# Nanobody design against a Mycobacterium class-III aminotransferase family protein

Target: MIEADGLIARAAEYGRYLRARLDELAAEFPGLVLDVRGRGLMCAFSLPTTTDRDELIRRLWQRRVIVLPSGSDSVRFRPALTVSRAEIDEAAEAVRHAVEDLA

Starting nanobody, numbered sequentially rather than by an antibody scheme: QVQLVESGGGLVQAGGSLRLSCAASGSTSSIDFMGWYRQAPGKERELVAAILTRSNFRYYADSVKGRFTISRDNAKNTVYLQMNSLKPEDTAVYYCAADLSSDDYDYWGQGTQVTVSS

Predicted complex (target, then binder):
């Protein structure tokens, strides 16, 4: 039996949702949003250079989307287990705007 | 490995100030992120303030912006949270957290209690 409304099951579902939104961004910006990957809500992607990665982080933090550096050219997400679909949509839109500004 | 030790919590009247410290020890050269979270009873843990150690870029939650200041002592691997104009709503256990550039692992301190009386 699948446990309805459980935080663990919800986190797995919303992690797939976040991943799908990032995959859409990779298709829209194939030279900038690279190597989309993740396990549950812990999704990540890469940018072409460390400079682009650092600038993306700065722009996202200014928009209140907290991503962390990962390796030399990646960012990673750590949303709360209680994250909503609306919050995921807002985060994805913030990423889209920030990546547009890098282009 | 990184160990984090918080200090500076306590009881203070509304409108007062406290300064929290978080001393990092161990393999600290790879720390890319340090931040302060808080958790009130029955609430989810929330990020209050954070700093990227390489660029010194800082984040503040809306509820504390203008009242709290995060800073870092480069020589001592210590991050501070200066909390001014404290409100009863700021009452919580405050946790220091750090992430290393080489992995995705979160390191957490033991927490320090801040209680703001009205």
């Amino acid at each position: 039996m699948i446990e309805a409304d459980g935080l663990i099951a919800r986190a797995a579902e919303y992690g797939r949702y976040l991943r799908a939104r990032l995959d859409e961004l990779a298709a829209e910006f194939p030279g900038l949003v690279l190597d989309v990957r993740g396990r549950g809500l812990m999704c990540a992607f890469s940018l072409p250079t460390t400079t682009d990665r650092d600038e993306l982080i700065r722009r996202l933090w200014q928009r209140r989307v907290i991503v962390l550096p990962s390796g030399s050219d990646s960012v990673r997400f750590r949303p709360a287990l209680t994250v909503s679909r609306a919050e995921i949509d807002e985060a994805a839109e913030a990423v889209r705007h920030a990546v547009e500004d890098l282009a | 490995q990184v160990q984090l030790v918080e200090s500076g919590g306590g009881l203070v009247q509304a409108g007062g100030s406290l300064r929290l410290s978080c001393a990092a020890s161990g393999s600290t050269s790879s720390i890319d992120f340090m931040g302060w979270y808080r958790q009130a009873p029955g609430k989810e843990r929330e990020l209050v303030a954070a700093i990227l150690t390489r660029s010194n870029f800082r984040y503040y939650a809306d509820s504390v912006k203008g009242r709290f200041t995060i800073s870092r002592d480069n020589a001592k691997n210590t991050v501070y949270l200066q909390m001014n104009s404290l409100k009863p709503e700021d009452t919580a256990v405050y946790y220091c957290a750090a992430d290393l550039s080489s992995d995705d692992y979160d390191y957490w301190g033991q927490g320090t209690q801040v209680t703001v009386s009205s």

All structures and binding outcomes here are computational predictions, not measurements.

## Around the target's Trp61 and Arg78

The first mutant is Asp32→Thr/Phe33→His/Ala50→Ser/Asp104→Ile. In the starting nanobody, Asp32 rests on the target's Pro69, Phe33 on its Trp61 and Leu68, and Ala50 on Trp61, while Asp104 forms a salt bridge with the target's Arg76 and a backbone hydrogen bond to Arg78. The combination is predicted to impair binding and yields no reliable pose. Added polarity near Trp61 and the lost charge could both contribute.

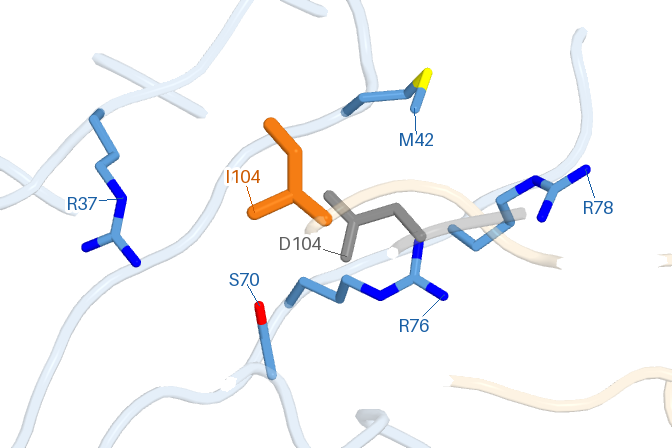
Asp104→Ile near the target's Ser70, Arg76 and Arg78, with the old side chain gray, the new one orange and target residues blue. Throughout, dashed lines are the polar contacts of just the one model drawn; the description keeps to bonds found in a majority of the models.

Leu52→Ile alters a CDR2 residue that lies against the target's Trp61 and Pro69. It is predicted to diminish binding relative to the start, and placement becomes uncertain. Isoleucine is just as hydrophobic but branches closer to the backbone, so shape probably matters here.

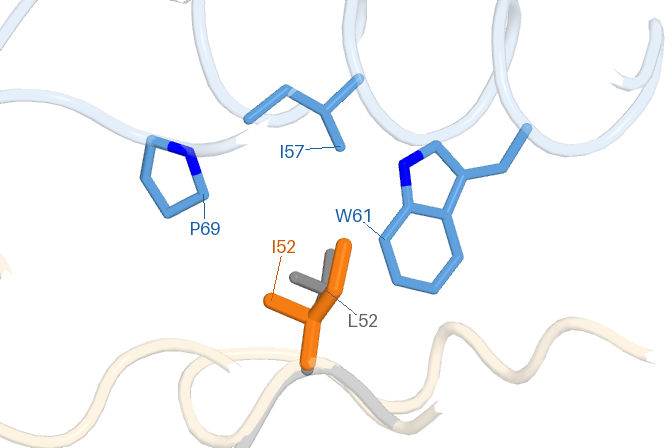
Leu52→Ile, overlaid on the earlier pose, with the target's Ile57, Trp61 and Pro69.

Asp106→Tyr replaces a CDR3 carboxylate paired with the target's Arg78. The substitution is predicted to be deleterious, with no dependable complex. A neutral ring is presumably a poor replacement for the charge pair.

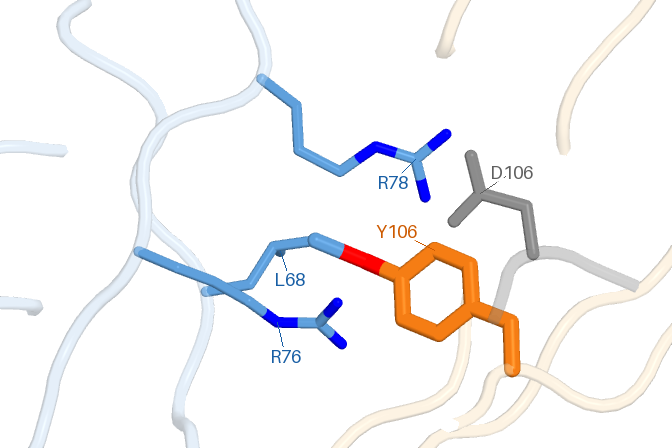
Asp106→Tyr beside the target's Leu68, Arg76 and Arg78.

Phe33→Arg changes the CDR1 ring that covers the target's Trp61 and Leu68. Binding is predicted to diminish, and the nanobody finds no clear position. A charged group is probably costly to bury against these nonpolar side chains.

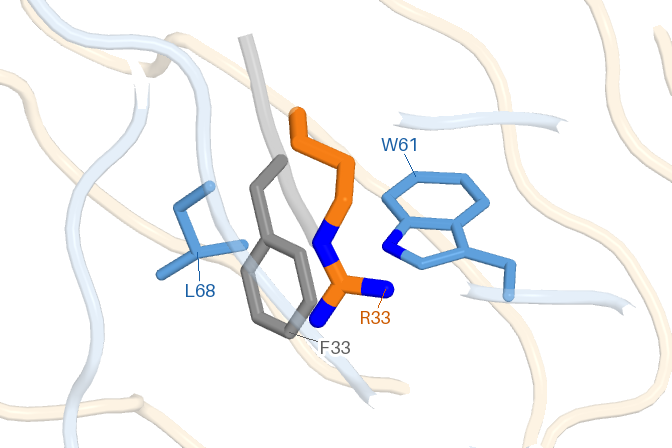
Phe33→Arg with the target's Trp61 and Leu68.

## CDR3 and the neighboring loops

In Leu100→Val/Ser101→Gly, the binder's Leu100 only grazes the target's Arg76, and Ser101 shares a backbone hydrogen bond with the target's Gly71. The pair is predicted to be neutral. Both new residues just brush Arg76 and the bond to Gly71 is gone, suggesting that it adds little. The starting design is retained.

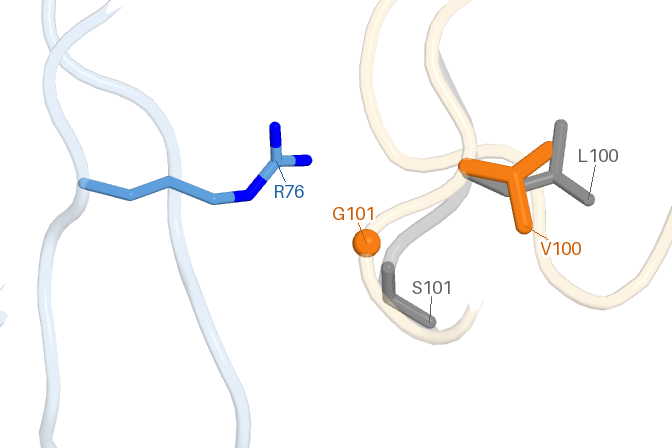
Leu100→Val/Ser101→Gly near the target's Arg76, with the old binder overlaid on the new pose.

Ala50→Ser/Phe57→Tyr/Leu100→Gln/Asp104→Glu spans two loops. The binder's Ala50 touches the target's Trp61, Phe57 lies on its Arg58, Trp61 and Gln62, Leu100 skims Arg76, and Asp104 engages Arg76 and Arg78. This mutant is predicted to impair binding and has no trustworthy pose. Two added hydroxyls near Trp61 might be unwelcome, but the four effects cannot be separated.

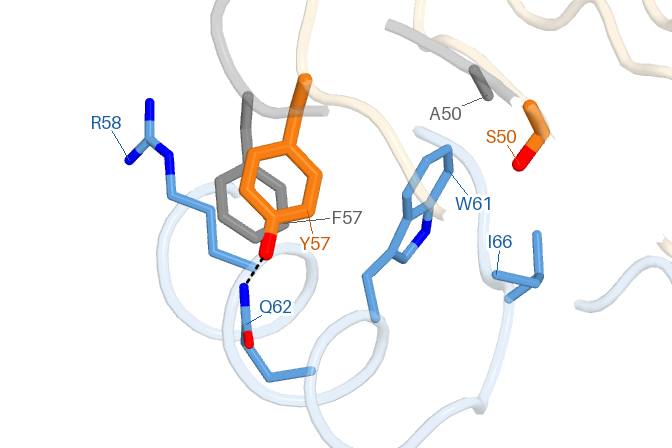
Ala50→Ser/Phe57→Tyr with the target's Arg58, Trp61, Gln62 and Ile66.

Asp99→Tyr/Ser101→Asn replaces an aspartate that touches the target's Leu68 and pairs with its Arg76, along with the serine bonded to its Gly71. The effect on binding is predicted to be negligible, and the start stays in place. Tyr99 keeps the Leu68 contact, while Asn101 hardly reaches Gly71. The binder's Asp106 picks up a salt bridge to Arg76, which may make up for the one lost.

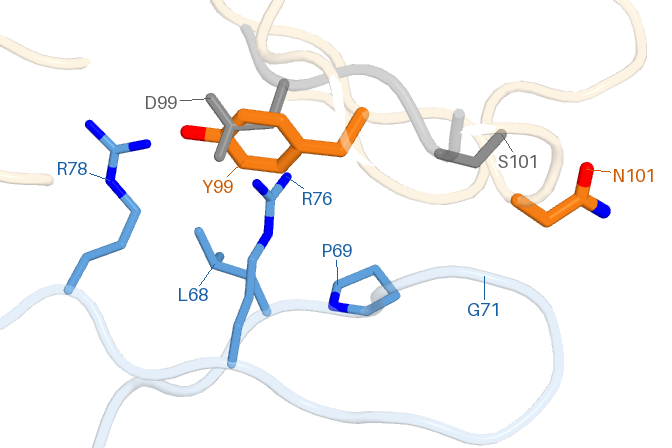
Asp99→Tyr/Ser101→Asn with the target's Leu68, Pro69, Gly71, Arg76 and Arg78.

Phe33→Trp enlarges the ring over the target's Trp61 and Leu68. It is predicted to be deleterious, and no convincing pose emerges. Since arginine also fares poorly, this site seems to need phenylalanine's size as well as its nonpolar character.

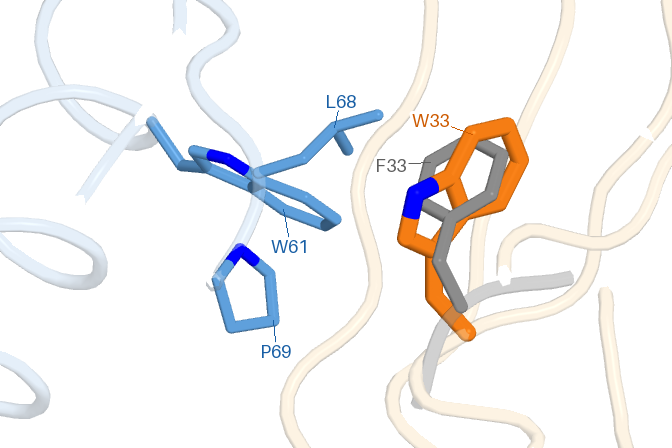
Phe33→Trp, overlaid on the earlier pose, with the target's Trp61, Leu68 and Pro69.

Asp99→Gln/Asp106→Glu changes two CDR3 acids, the first contacting the target's Leu68 and Arg76 and the second its Arg78. Together they are predicted to improve binding, making this the best design so far. Gln99 hydrogen-bonds to the target's Arg76 and Pro69 backbone, Glu106 bridges both arginines and packs against Arg78, and the binder's Asp104 gains a backbone hydrogen bond to Arg76. The longer side chains plausibly reach their partners better, though neither is tested alone.

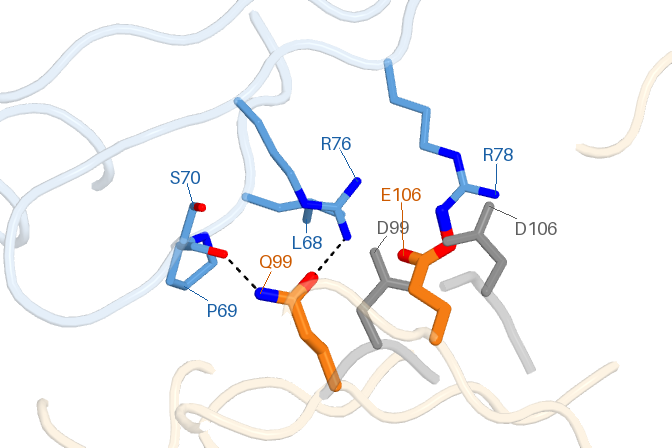
Asp99→Gln/Asp106→Glu with the target's Leu68, Pro69, Ser70, Arg76 and Arg78.

## The CDR2 and CDR3 contact surfaces

Leu52→Phe/Arg54→Ile is built on that double mutant, where Leu52 nestles against the target's Ile57, Trp61 and Pro69, and Arg54 touches its Thr50 and pairs with its Asp54. Binding is predicted to diminish sharply, with no well-defined complex. Crowding at position 52, loss of the salt bridge, or both could be responsible.

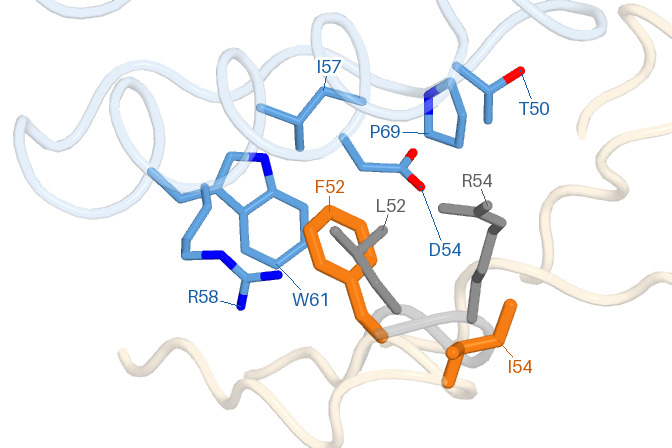
Leu52→Phe/Arg54→Ile with the target's Thr50, Asp54, Ile57, Trp61 and Pro69.

In Gln99→Phe/Asp104→Gln, the original glutamine bonds to the target's Pro69 and Arg76, while the aspartate hydrogen-bonds to its Ser70 and meets Arg76 through packing and a backbone bond. The pair is predicted to be strongly deleterious, leaving the pose unresolved. Tyrosine was tolerated at 99 in an earlier background, so suspicion leans toward Asp104, without proof.

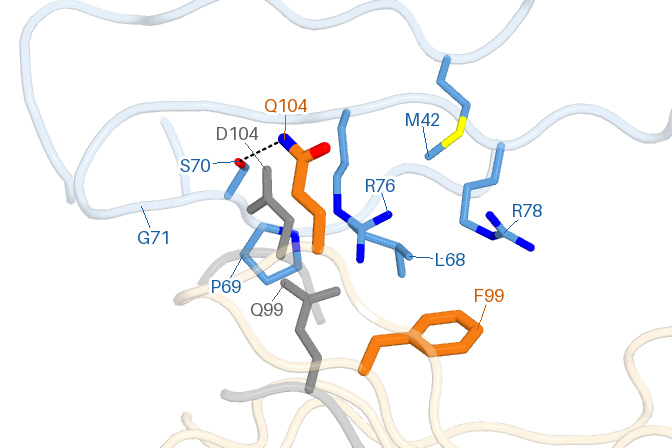
Gln99→Phe/Asp104→Gln with the target's Leu68, Pro69, Ser70, Arg76 and Arg78.

Ala50→Tyr swaps the binder's methyl group against the target's Trp61 for a ring. This is predicted to impair binding severely, and no credible docking remains. There is probably too little room for so large a side chain.

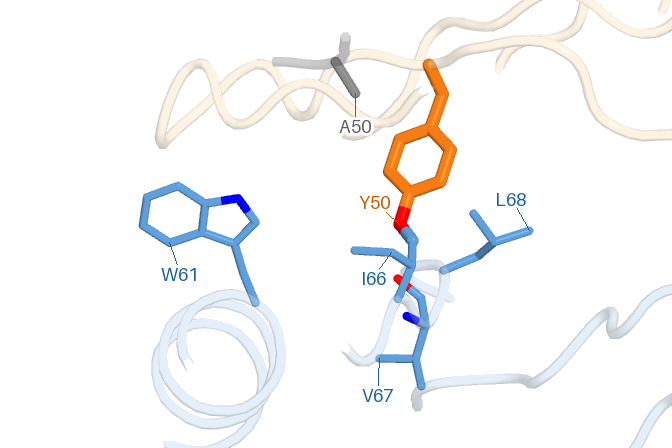
Ala50→Tyr with the target's Trp61, Ile66, Val67 and Leu68.

Phe57→Trp expands the binder residue lying across the target's Arg58, Trp61 and Gln62. It is predicted to diminish binding and gives no settled pose. The indole may be too bulky to sit well against this helix.

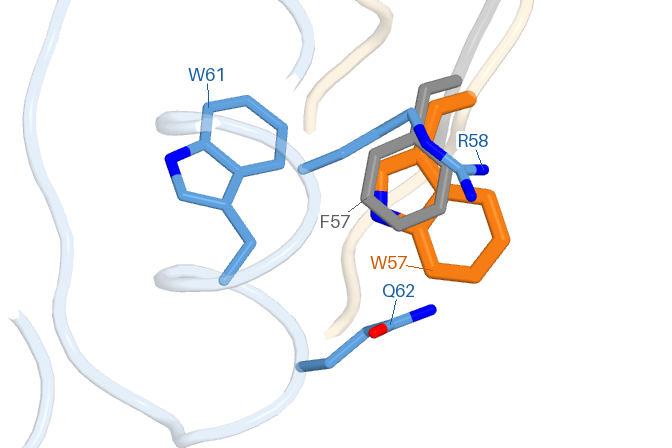
Phe57→Trp with the target's Arg58, Trp61 and Gln62.

Glu106→Tyr removes the acid that spans the target's Arg76 and Arg78. The change is predicted to be highly deleterious, again without a reliable complex. Tyrosine has now fared poorly in place of either acid, which points to a need for negative charge.

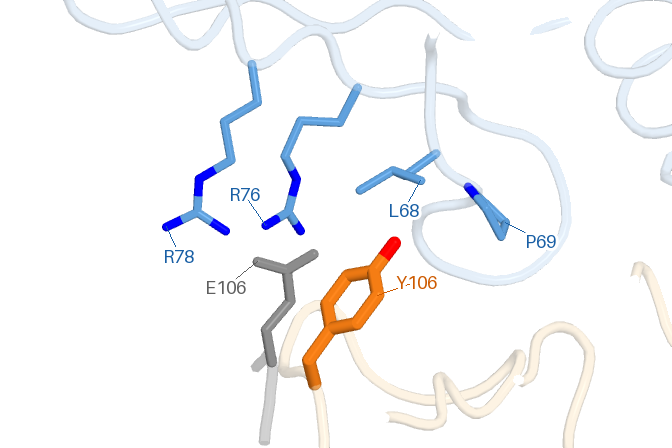
Glu106→Tyr with the target's Leu68, Pro69, Arg76 and Arg78.

## Along the target's helix

Phe57→Val trims the binder's side chain on the target's Arg58, Trp61 and Gln62. It is predicted to boost binding greatly, and joins Gln99 and Glu106 in the best design so far. Val57 still touches Arg58 and Trp61. The binder's Leu52 and Ser55 now reach the target's Asp54, Ser55 with a hydrogen bond, although Glu106 loses its bridge to Arg76. In this background, the smaller residue may let CDR2 settle closer to the helix.

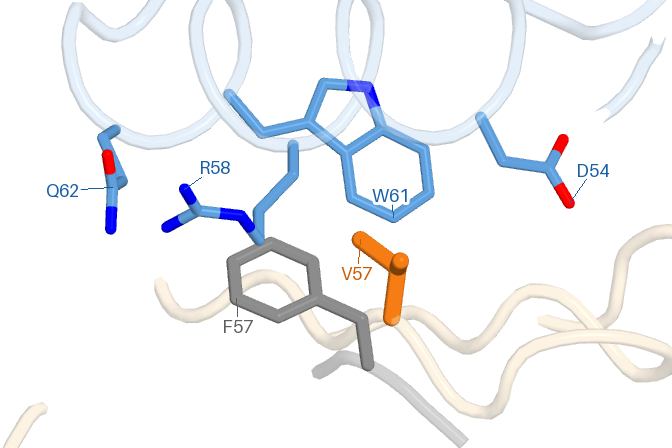
Phe57→Val with the target's Asp54, Arg58, Trp61 and Gln62.

Next comes Met34→Val/Val57→Phe/Arg58→Thr/Gln99→Ile. The binder's Met34 has no persistent target contact, and its Arg58 only grazes the target's Trp61. Val57 touches the target's Arg58 and Trp61, and Gln99 bonds to its Pro69 and Arg76. The set is predicted to be beneficial, and all four substitutions are carried forward.

The restored Phe57 now lies on the target's Asp54 and Arg58, and Ile99 packs against its Leu68, while Val34 and Thr58 add no real contact. The binder's Asp32 gains a salt bridge to the target's Arg53 and Glu106 regains Arg76, though Ser55 loses its hydrogen bond and Asp104 its packing on Arg76. No single substitution can take the credit, but the ring's new seat suggests that the preferred size at 57 depends on its surroundings.

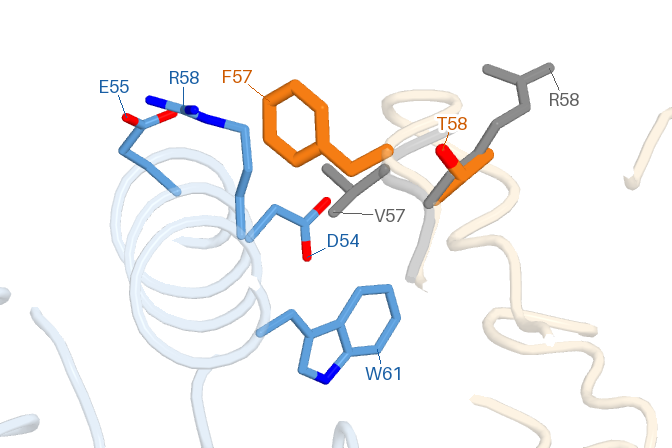
Val57→Phe/Arg58→Thr with the target's Asp54, Glu55, Arg58 and Trp61.

In Arg54→Tyr/Ser101→Ala, the binder's arginine rests on the target's Thr50 and its serine just skims Gly71. Binding is predicted to diminish markedly. Tyr54 packs against and hydrogen-bonds to the target's Asp54, and Ala101 makes no lasting contact. The binder's Leu52 and Phe57 both leave Asp54, with Phe57 returning to the target's Trp61 and Gln62. The bridge from the binder's Asp32 disappears, while its Glu44 gains a hydrogen bond to the target's Thr82. Given the earlier tolerance at 101, tyrosine displacing CDR2 is the likelier cause.

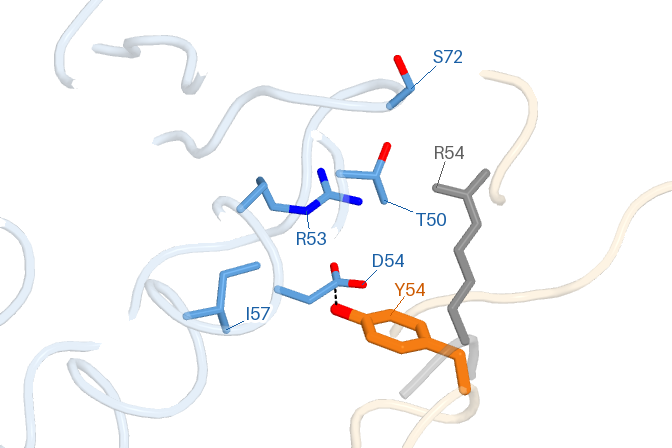
Arg54→Tyr with the target's Thr50, Arg53, Asp54, Ile57 and Ser72.

Asp32→Gly deletes the CDR1 side chain paired with the target's Arg53. It is predicted to be neutral and is not adopted. Gly32 makes no stable contact, but the binder's Ser55 recovers its hydrogen bond to the target's Asp54. Either that compensates or the salt bridge is worth little.

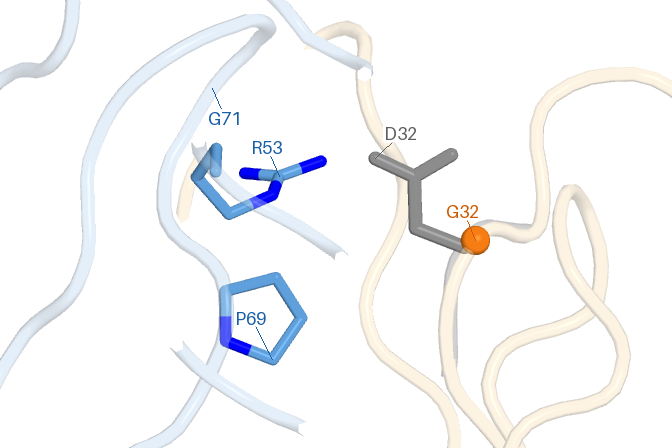
Asp32→Gly with the target's Arg53, Pro69 and Gly71.

Arg54→Glu/Tyr59→Leu/Ile99→Gln/Glu106→Trp changes binder residues that touch, respectively, the target's Thr50, its Trp61 and Ile66, its Leu68, and its Arg76 and Arg78. The mutant is predicted to impair binding greatly. The nanobody docks differently: Glu54 has no steady partner, Leu59 meets the target's Ile57, Arg58 and Trp61, Gln99 lies on its Ile66, and Trp106 packs on Arg64 and Ile66, bonding to the Arg64 backbone. Losing the acid at 106 plausibly helps unseat the original pose, though the other substitutions may contribute.

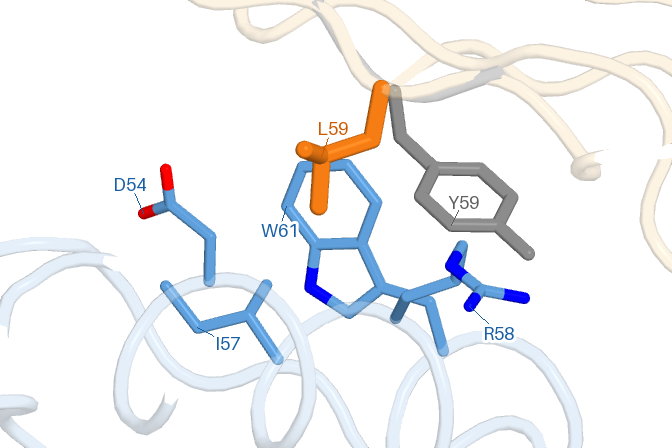
Tyr59→Leu with the target's Asp54, Ile57, Arg58 and Trp61, the old binder overlaid on the new pose.

## The complete interface

The best design overall differs from the start by Met34→Val/Arg58→Thr/Asp99→Ile/Asp106→Glu. It has a confidently modelled interface and is predicted to bind far better than the starting nanobody.

Its sequence: QVQLVESGGGLVQAGGSLRLSCAASGSTSSIDFVGWYRQAPGKERELVAAILTRSNFTYYADSVKGRFTISRDNAKNTVYLQMNSLKPEDTAVYYCAAILSSDDYEYWGQGTQVTVSS

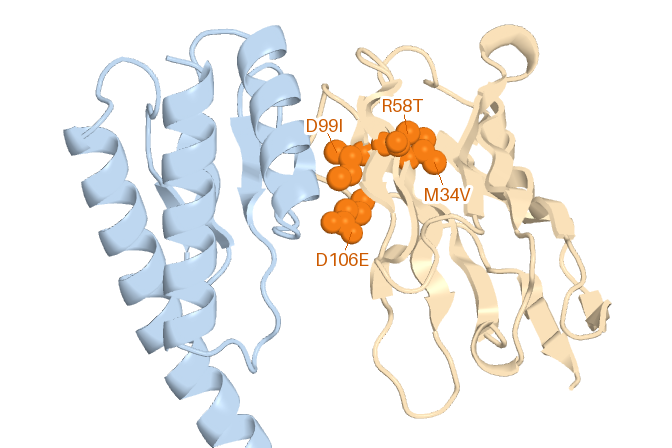
The final complex, with the target pale blue, the binder pale orange and side chains that differ from the start as orange spheres.

## What the predictions favor

The target's Trp61, with Ile57, Ile66, Leu68 and Pro69, forms a nonpolar surface that calls for a close fit. The predictions favor Phe33, a small Ala50 and Leu52 on the binder. Its Leu47 and Tyr59 cover Ile66 and its Ile99 meets Leu68, though none of these three is tested alone. Position 57 suits valine or phenylalanine, depending on context.

The target's Arg76 and Arg78 favor an acid at binder position 106, with glutamate able to reach both. Asp104 beside the target's Ser70 and the binder's Arg54 beside Thr50 are worth keeping, although each is only replaced in combination. Positions 32, 99, 100 and 101 appear more forgiving.

The changes to avoid are extra bulk at 33, 50 or 57, positive charge at 33, altered branching at 52, and an aromatic ring in place of the acid at 106.